Biochemist: The target is a DUF6086 family protein from Actinoplanes: MTYVFFVDDAEGRTVWSPVSTAGALFTGMVKVVADVDDVPTGLTARADDLHAIDPERFEAFVRRGLSAYASTNHGKIRLALEGVLPTATVLLERCGRPLSPQHDEERTIMQRGQTLGMVW

The starting design is an 84-residue minibinder: SLSELIEIILKPYNSLLSELRAIKDADFSSPKEKEKAIKAIMREIRNFQALGIRILAKKLKSEEEKEEIRTEMLRIFAERLAAV

In silico complex, binder last:
Amino acid sequence: MTYVFFVDDAEGRTVWSPVSTAGALFTGMVKVVADVDDVPTGLTARADDLHAIDPERFEAFVRRGLSAYASTNHGKIRLALEGVLPTATVLLERCGRPLSPQHDEERTIMQRGQTLGMVW
Amino acid sequence: SLSELIEIILKPYNSLLSELRAIKDADFSSPKEKEKAIKAIMREIRNFQALGIRILAKKLKSEEEKEEIRTEMLRIFAERLAAV
Repeated sequence: MTYVFFVDDAEGRTVWSPVSTAGALFTGMVKVVADVDDVPTGLTARADDLHAIDPERFEAFVRRGLSAYASTNHGKIRLALEGVLPTATVLLERCGRPLSPQHDEERTIMQRGQTLGMVW
Repeated sequence: SLSELIEIILKPYNSLLSELRAIKDADFSSPKEKEKAIKAIMREIRNFQALGIRILAKKLKSEEEKEEIRTEMLRIFAERLAAV
């Protein structure tokens, strides 16, 4: 079984179709990260395994996460972001919104996303 | 509502069909590479059909209603795919 992530625009393009465990882990980790700052993620569950991405809100969430990752000294906050940002930056790029890293730490974590082998 | 959920499901389905059309229209280095790309997108389309039916069936209580929605959605999916 798979999750499906699609862009919530007129086209509705599918950008990621992971196995259900990978999709459930990602959405769960995004929720944990978002709850720290009580911010919108741009992800909306249309069903348990069908998720819409608001590309503008998702970009804002990812940019905020990258900035926090580069600036925080809290080990647990960095570890939580390491569970989210590699995948999230790839998804945002697939939404047509590639980011340029502002710091070496951002470049490293974004490059990790490129090498993780996102299954479809 | 159920009809709203069907429309939500059909949006990414239609996008997969547009991708199939783009693959069919594209220039490939060989017929084998084109066949491989078509096979890959067709697998995604079939997997999505199964996902969409499962999502809709979860909203229904009786096995009769579940079979009715399965039959109707298979018809809709096949009709749109055939238009590509």

Where do they meet?

Structural biologist: Every complex here is a model, and every binding outcome a prediction from it, with nothing measured. Two binder helices lie against the target's strands and loops. On helix 1, I8 and P12 rest on target R46 and F6, while K11 reaches the target loop around D9. On helix 2, F48, L51 and I55 cover a patch including target V4, A47 and L50, flanked by binder E44, R54 and K58.

Biochemist: The first mutant combines I8->M and K58->T. Binder I8 leans on target R46, and K58 forms a salt bridge with target D48. What happens?

Structural biologist: Predicted binding is far weaker, so the starting design remains the incumbent, our best so far. The mutant has no reliable placement. Threonine cannot keep the salt bridge, which may matter, but the flexible methionine could also contribute.

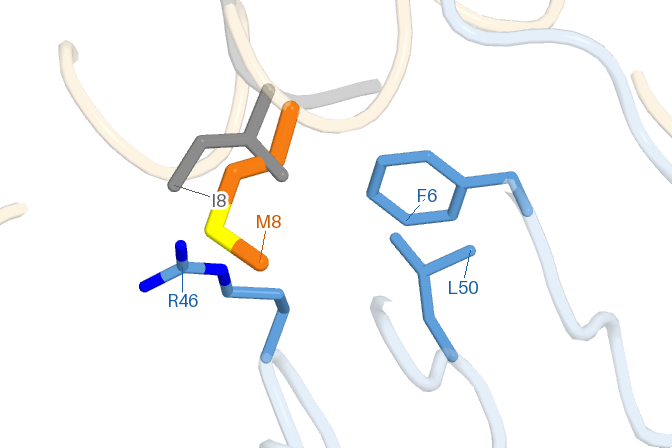
Binder I8->M, overlaid on the incumbent's pose, with the old side chain gray, the new one orange, and target F6, R46 and L50 blue. Dashes in these pictures mark polar contacts in a single prediction; some don't hold up in repeat predictions, and the text doesn't count them.

Biochemist: What about I8->F at that same contact, with E19->R, where the glutamate has no lasting partner on the target?

Structural biologist: Predicted binding is essentially unchanged, and neither mutation is kept. F8 still meets target R46, R19 finds no steady partner, and binder I55 adds contact with target D49. Position 8 apparently accommodates a ring without obvious benefit.

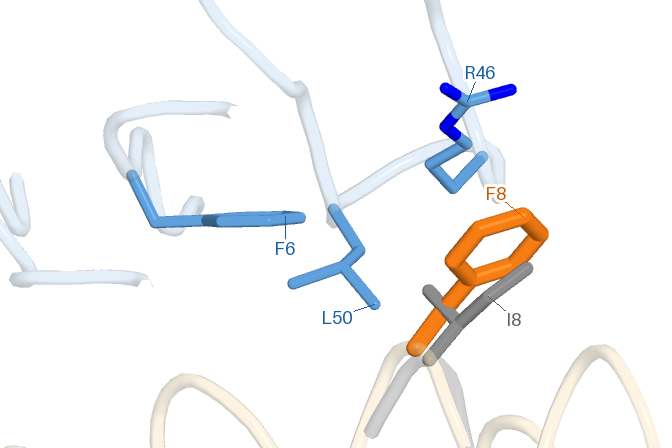
Binder I8->F beside target F6, R46 and L50.

Biochemist: Next come S15->D and I55->Y. S15 grazes the target loop from E11 to T14, and I55 sits against target A47 and L50.

Structural biologist: The pair is predicted to weaken binding greatly, leaving no convincing pose, and is dropped. Aspartate may be repelled by target E11, or tyrosine may be too large for the isoleucine's space.

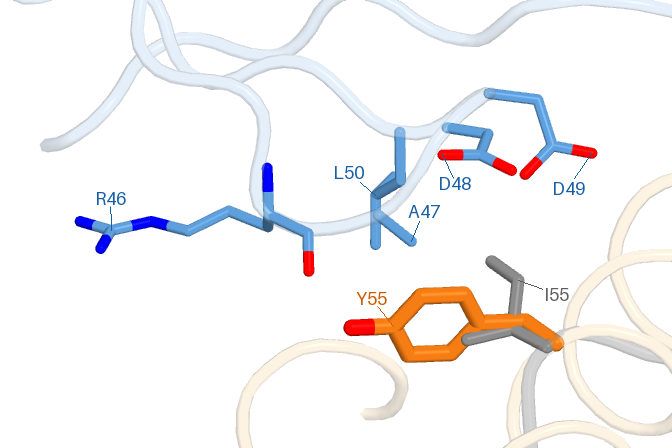
Binder I55->Y, overlaid on the incumbent's pose, with target residues R46 through L50.

Biochemist: Suppose that serine changes by S15->A, together with L51->F. The leucine contacts target V4 and D49.

Structural biologist: Predicted affinity is higher, and this becomes the incumbent. F51 keeps both contacts and adds target L50, while A15 only skims the loop. Elsewhere, binder I8 gains target F6, I55 gains target D49, and K11 forms a salt bridge with target D8. The ring plausibly fills the hydrophobic patch better, though alanine's preference for helices could help too.

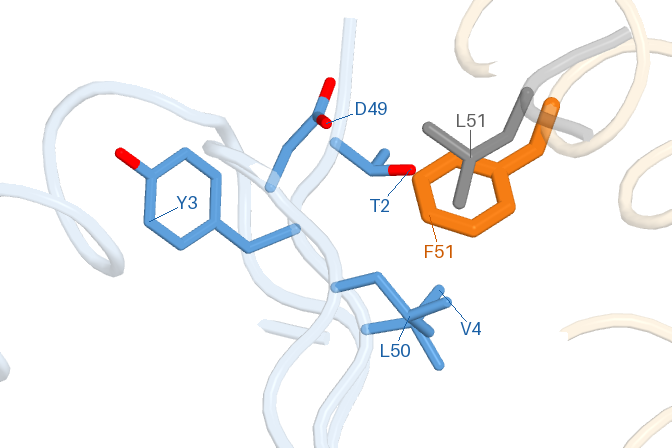
Binder L51->F among target T2, Y3, V4, D49 and L50.

Biochemist: How do A15->H and F51->N fare, replacing the alanine by the loop and the ring on that patch?

Structural biologist: Predicted binding is sharply reduced, so A15 and F51 stay. No dependable complex emerges. A small polar asparagine would probably cover target V4 and L50 poorly, and histidine might crowd the loop.

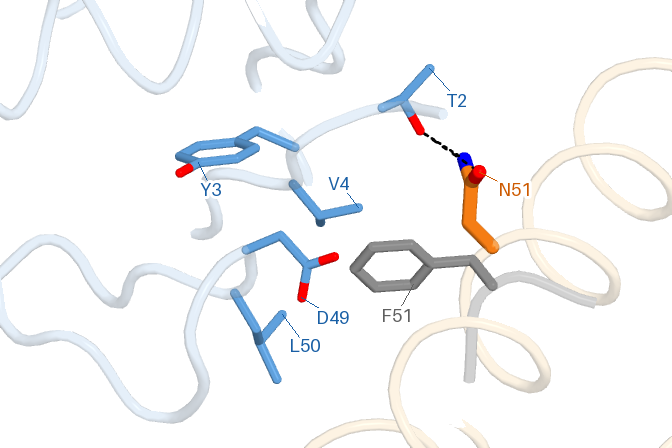
Binder F51->N near target V4, D49 and L50.

Biochemist: Take K11->Q with K58->N. Besides pairing with target D8, K11 hydrogen-bonds to the target's D9 backbone and touches its G12. K58 now pairs with target D49.

Structural biologist: Predicted binding is much weaker, and both lysines are retained. The mutant's placement is uncertain. Neutral amides give up both salt bridges to an acidic surface, a likely cost that cannot be assigned to either position alone.

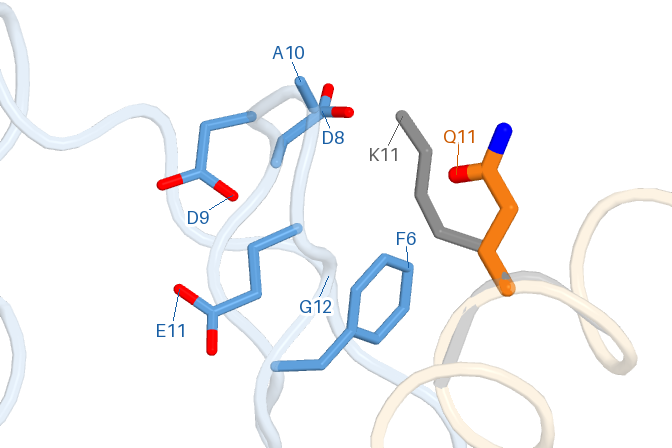
Binder K11->Q, overlaid on the incumbent's pose, beside target F6 and D8 through G12.

Biochemist: And F51->H with I55->V? Both existing side chains lie against target D49 and L50, and F51 also covers target V4.

Structural biologist: Predicted affinity is far lower, with no trustworthy pose, so the incumbent holds. Histidine is more polar than phenylalanine and valine is shorter than isoleucine, so together they probably leave the hydrophobic patch underfilled.

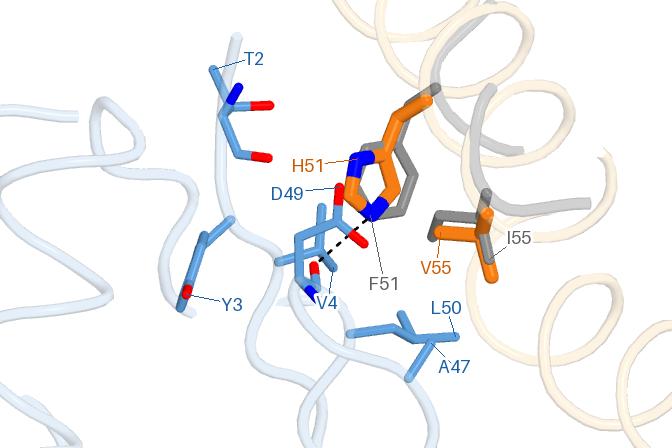
Binder F51->H and I55->V with target V4, A47, D49 and L50.

Biochemist: What does I9->V do alone? The isoleucine only brushes target L50.

Structural biologist: It is predicted to weaken binding severely, and I9 stays. The binder no longer settles into a clear pose. So faint a contact doesn't explain this; perhaps the extra carbon supports the binder's own packing.

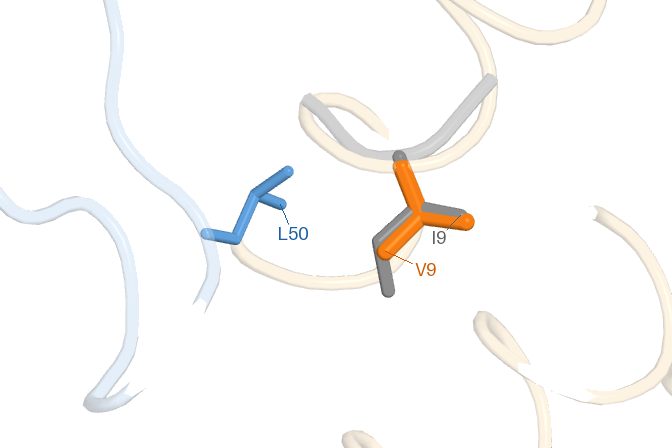
Binder I9->V next to target L50.

Biochemist: Now K11->E and R54->Q. K11 engages target D8, D9 and G12, while R54 makes glancing contact with target M1.

Structural biologist: Predicted binding is greatly reduced, and neither is carried forward. There is no reliable pose to inspect. Glutamate would bring negative charge to an already acidic loop, so repulsion is plausible, although losing the arginine may also count.

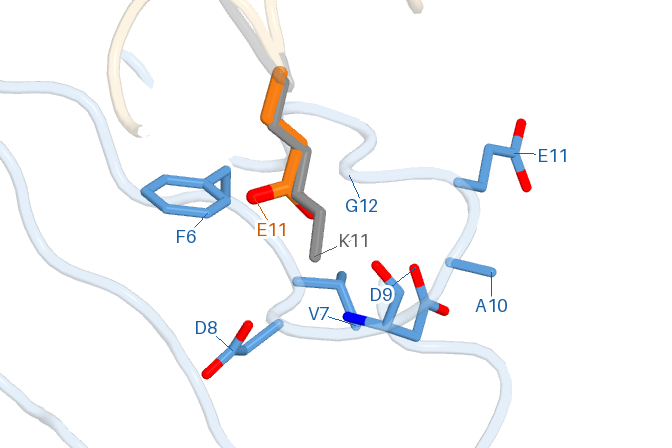
Binder K11->E, overlaid on the incumbent's pose, with target residues F6 through G12.

Biochemist: Consider E7->P and F48->R. E7 makes no persistent contact with the target, and F48 rests on target V4.

Structural biologist: Predicted binding is improved, and both mutations enter the incumbent. R48 still covers target V4, and now lies against target T14 and hydrogen-bonds to it. P7 has no steady contact, and binder K11 loses its bridge to target D8. Arginine may suit this border between nonpolar and polar surface, offering a hydrocarbon stem and a hydrogen-bonding tip. An indirect contribution from the proline remains possible.

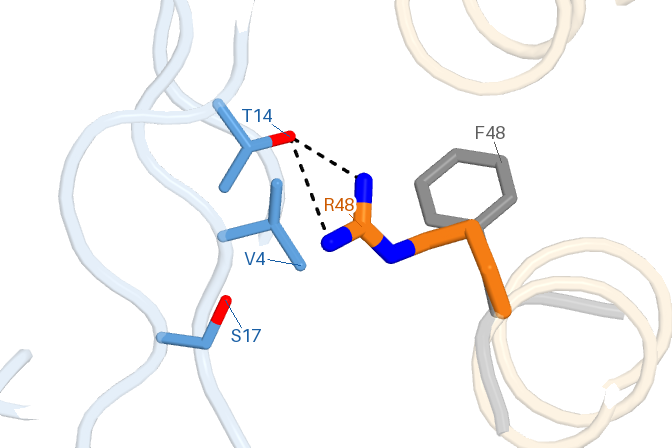
Binder F48->R with target V4, T14 and S17.

Biochemist: In this incumbent, R54 lies against target M1. What comes of R54->F?

Structural biologist: Much weaker predicted binding, so R54 stays. The mutant cannot be placed with confidence. A ring might seem a natural partner for methionine, but arginine's flexibility, or its charge near target D49, probably serves this position better.

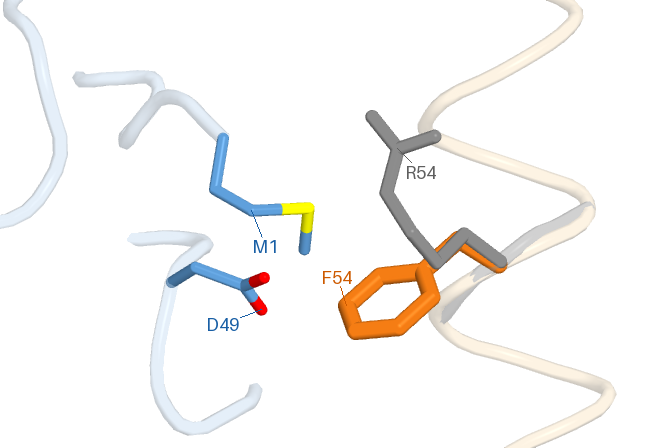
Binder R54->F, overlaid on the incumbent's pose, near target M1 and D49.

Biochemist: How about P12->V with S18->A? The proline touches target F6, and the serine has no regular partner across the interface.

Structural biologist: These are predicted to strengthen binding, and both are kept. V12 retains target F6, while A18 makes no steady contact. Binder L5 now reaches target R46, and binder K11 adds target E11. Replacing a proline within the helix and adding a helix-friendly alanine may let helix 1 seat better, though their shares can't be separated.

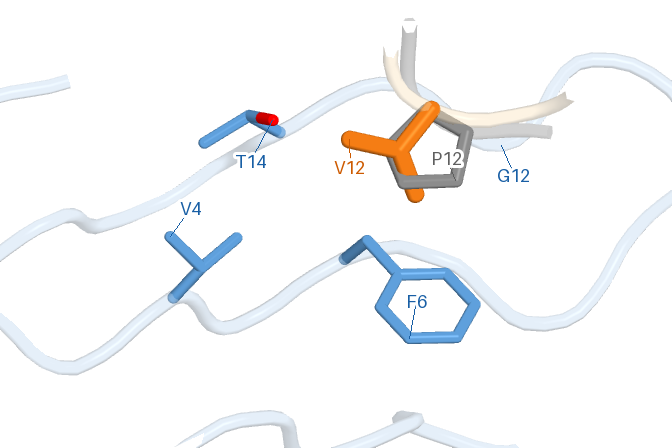
Binder P12->V among target V4, F6, G12 and T14.

Biochemist: Then K39->E, on helix 2, where the lysine has no sustained contact with the target?

Structural biologist: Predicted affinity is lower, and K39 is retained. E39 has no steady contact either, so contacts offer no explanation. Making the binder more negative may be unfavorable against an acidic site.

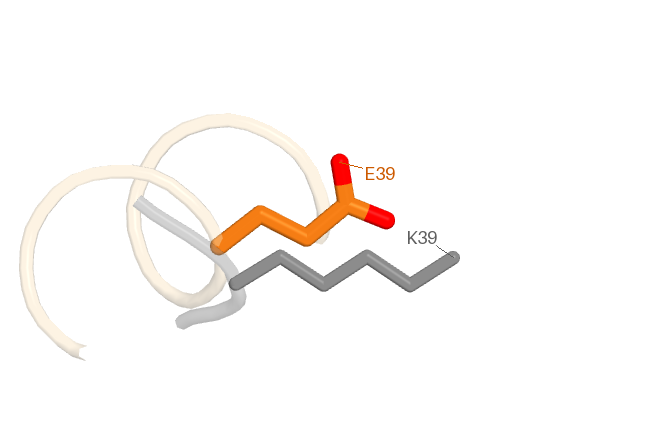
Binder K39->E, with no target residue close enough to draw.

Biochemist: And E44->R? E44 touches and hydrogen-bonds to target W120 in the starting design, but has no stable contact in the incumbent.

Structural biologist: Predicted binding is stronger, making this the new incumbent. R44 settles against target W120. Arginine's flat, positive tip often pairs well with an aromatic ring, which could explain a gain that here comes from a single mutation.

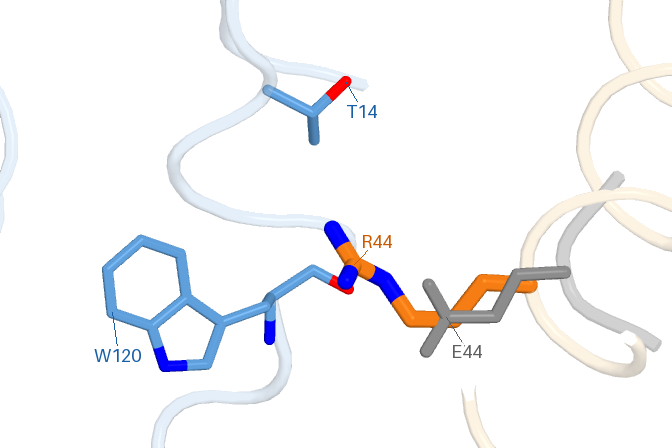
Binder E44->R with target T14 and W120.

Biochemist: What follows from V12->L and R44->K? The valine contacts target F6, and the arginine target W120.

Structural biologist: Predicted binding is far weaker, so both are discarded. L12 keeps target F6 and adds target G12, but K44 hardly reaches the tryptophan. Binder R54 gains a salt bridge to target D49, while I55 loses target L50. Leucine may nudge the binder off the hydrophobic patch, and lysine lacks arginine's flat surface. Even conservative swaps can rearrange an interface.

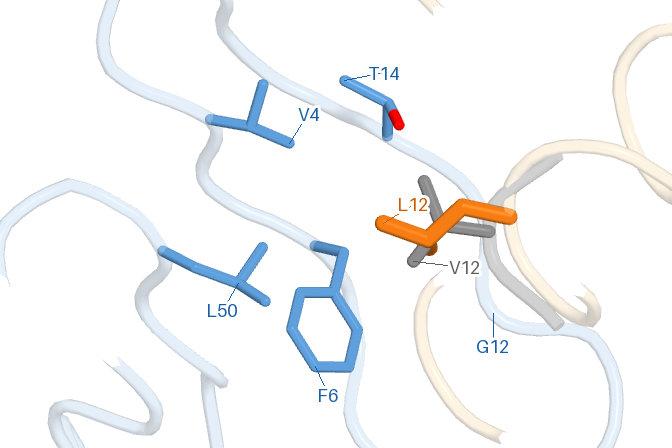
Binder V12->L among target V4, F6, G12, T14 and L50.

Biochemist: Another mutant has L5->I and K11->G. L5 meets target R46; K11 hydrogen-bonds to the target's D9 backbone and lies along its E11 and G12.

Structural biologist: Predicted affinity is much lower, with no well-defined complex, and the incumbent stands. Glycine removes the side chain that reaches the loop and may loosen the helix. Isoleucine's different branching could add to the cost.

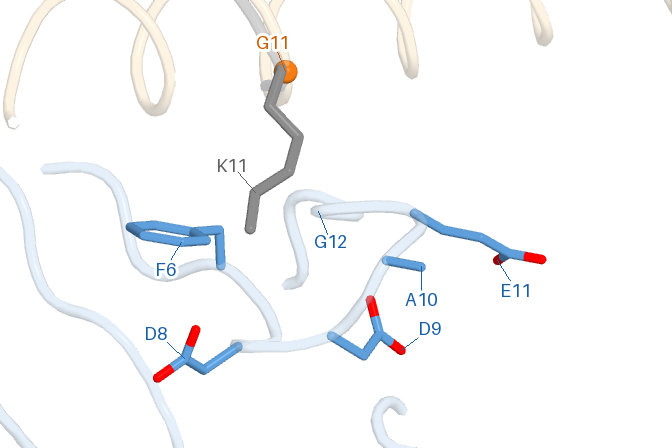
Binder K11->G beside target F6 and D8 through G12.

Biochemist: What about K58->L alone, where the lysine forms a salt bridge with target D49?

Structural biologist: It is predicted to weaken binding drastically, so K58 remains. No credible pose results. Leucine suits a helix but cannot pair with aspartate, which suggests the charge matters. The mutants carrying threonine or asparagine here agree, though each has a second mutation.

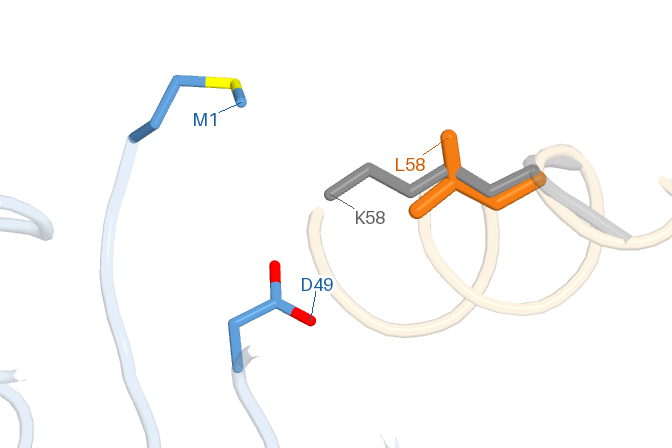
Binder K58->L, overlaid on the incumbent's pose, near target M1 and D49.

Biochemist: Which design is best overall?

Structural biologist: The one carrying E7->P, P12->V, S15->A, S18->A, E44->R, F48->R and L51->F. Its predicted binding is far stronger than the starting design's, and its interface is modelled with confidence. Its sequence is: SLSELIPIILKVYNALLAELRAIKDADFSSPKEKEKAIKAIMRRIRNRQAFGIRILAKKLKSEEEKEEIRTEMLRIFAERLAAV

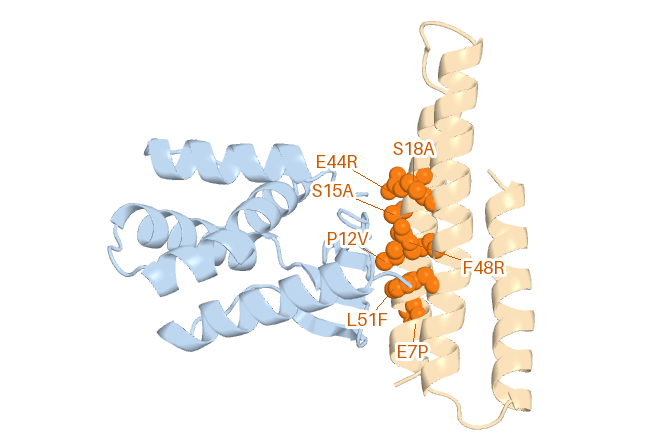
The whole final complex, with the target pale blue, the binder pale orange, and side chains that differ from the start as orange spheres.

Biochemist: So what does this target want from a binder?

Structural biologist: The predictions favor a closely fitted hydrophobic center. Binder F51 supplies a ring over target V4, D49 and L50, and I55 a branched aliphatic chain over target A47, D49 and L50. On helix 1, L5 and I8 meet target R46, while I8 and the compact V12 cover target F6.

Around that center, they favor long, positive side chains: binder K11 along the target's acidic loop, R44 on target W120, R54 on target M1, and K58 paired with target D49. Binder R48 spans both kinds of surface, covering target V4 and hydrogen-bonding to target T14 and S17.

Single mutations argue against shortening binder I9, making position 39 acidic, or replacing R54 with phenylalanine or K58 with leucine. Paired mutations suggest, less certainly, avoiding polar residues at 51, size changes at 55, leucine at 12, acidic or bulky residues at 15, lysine at 44, and the loss of K11.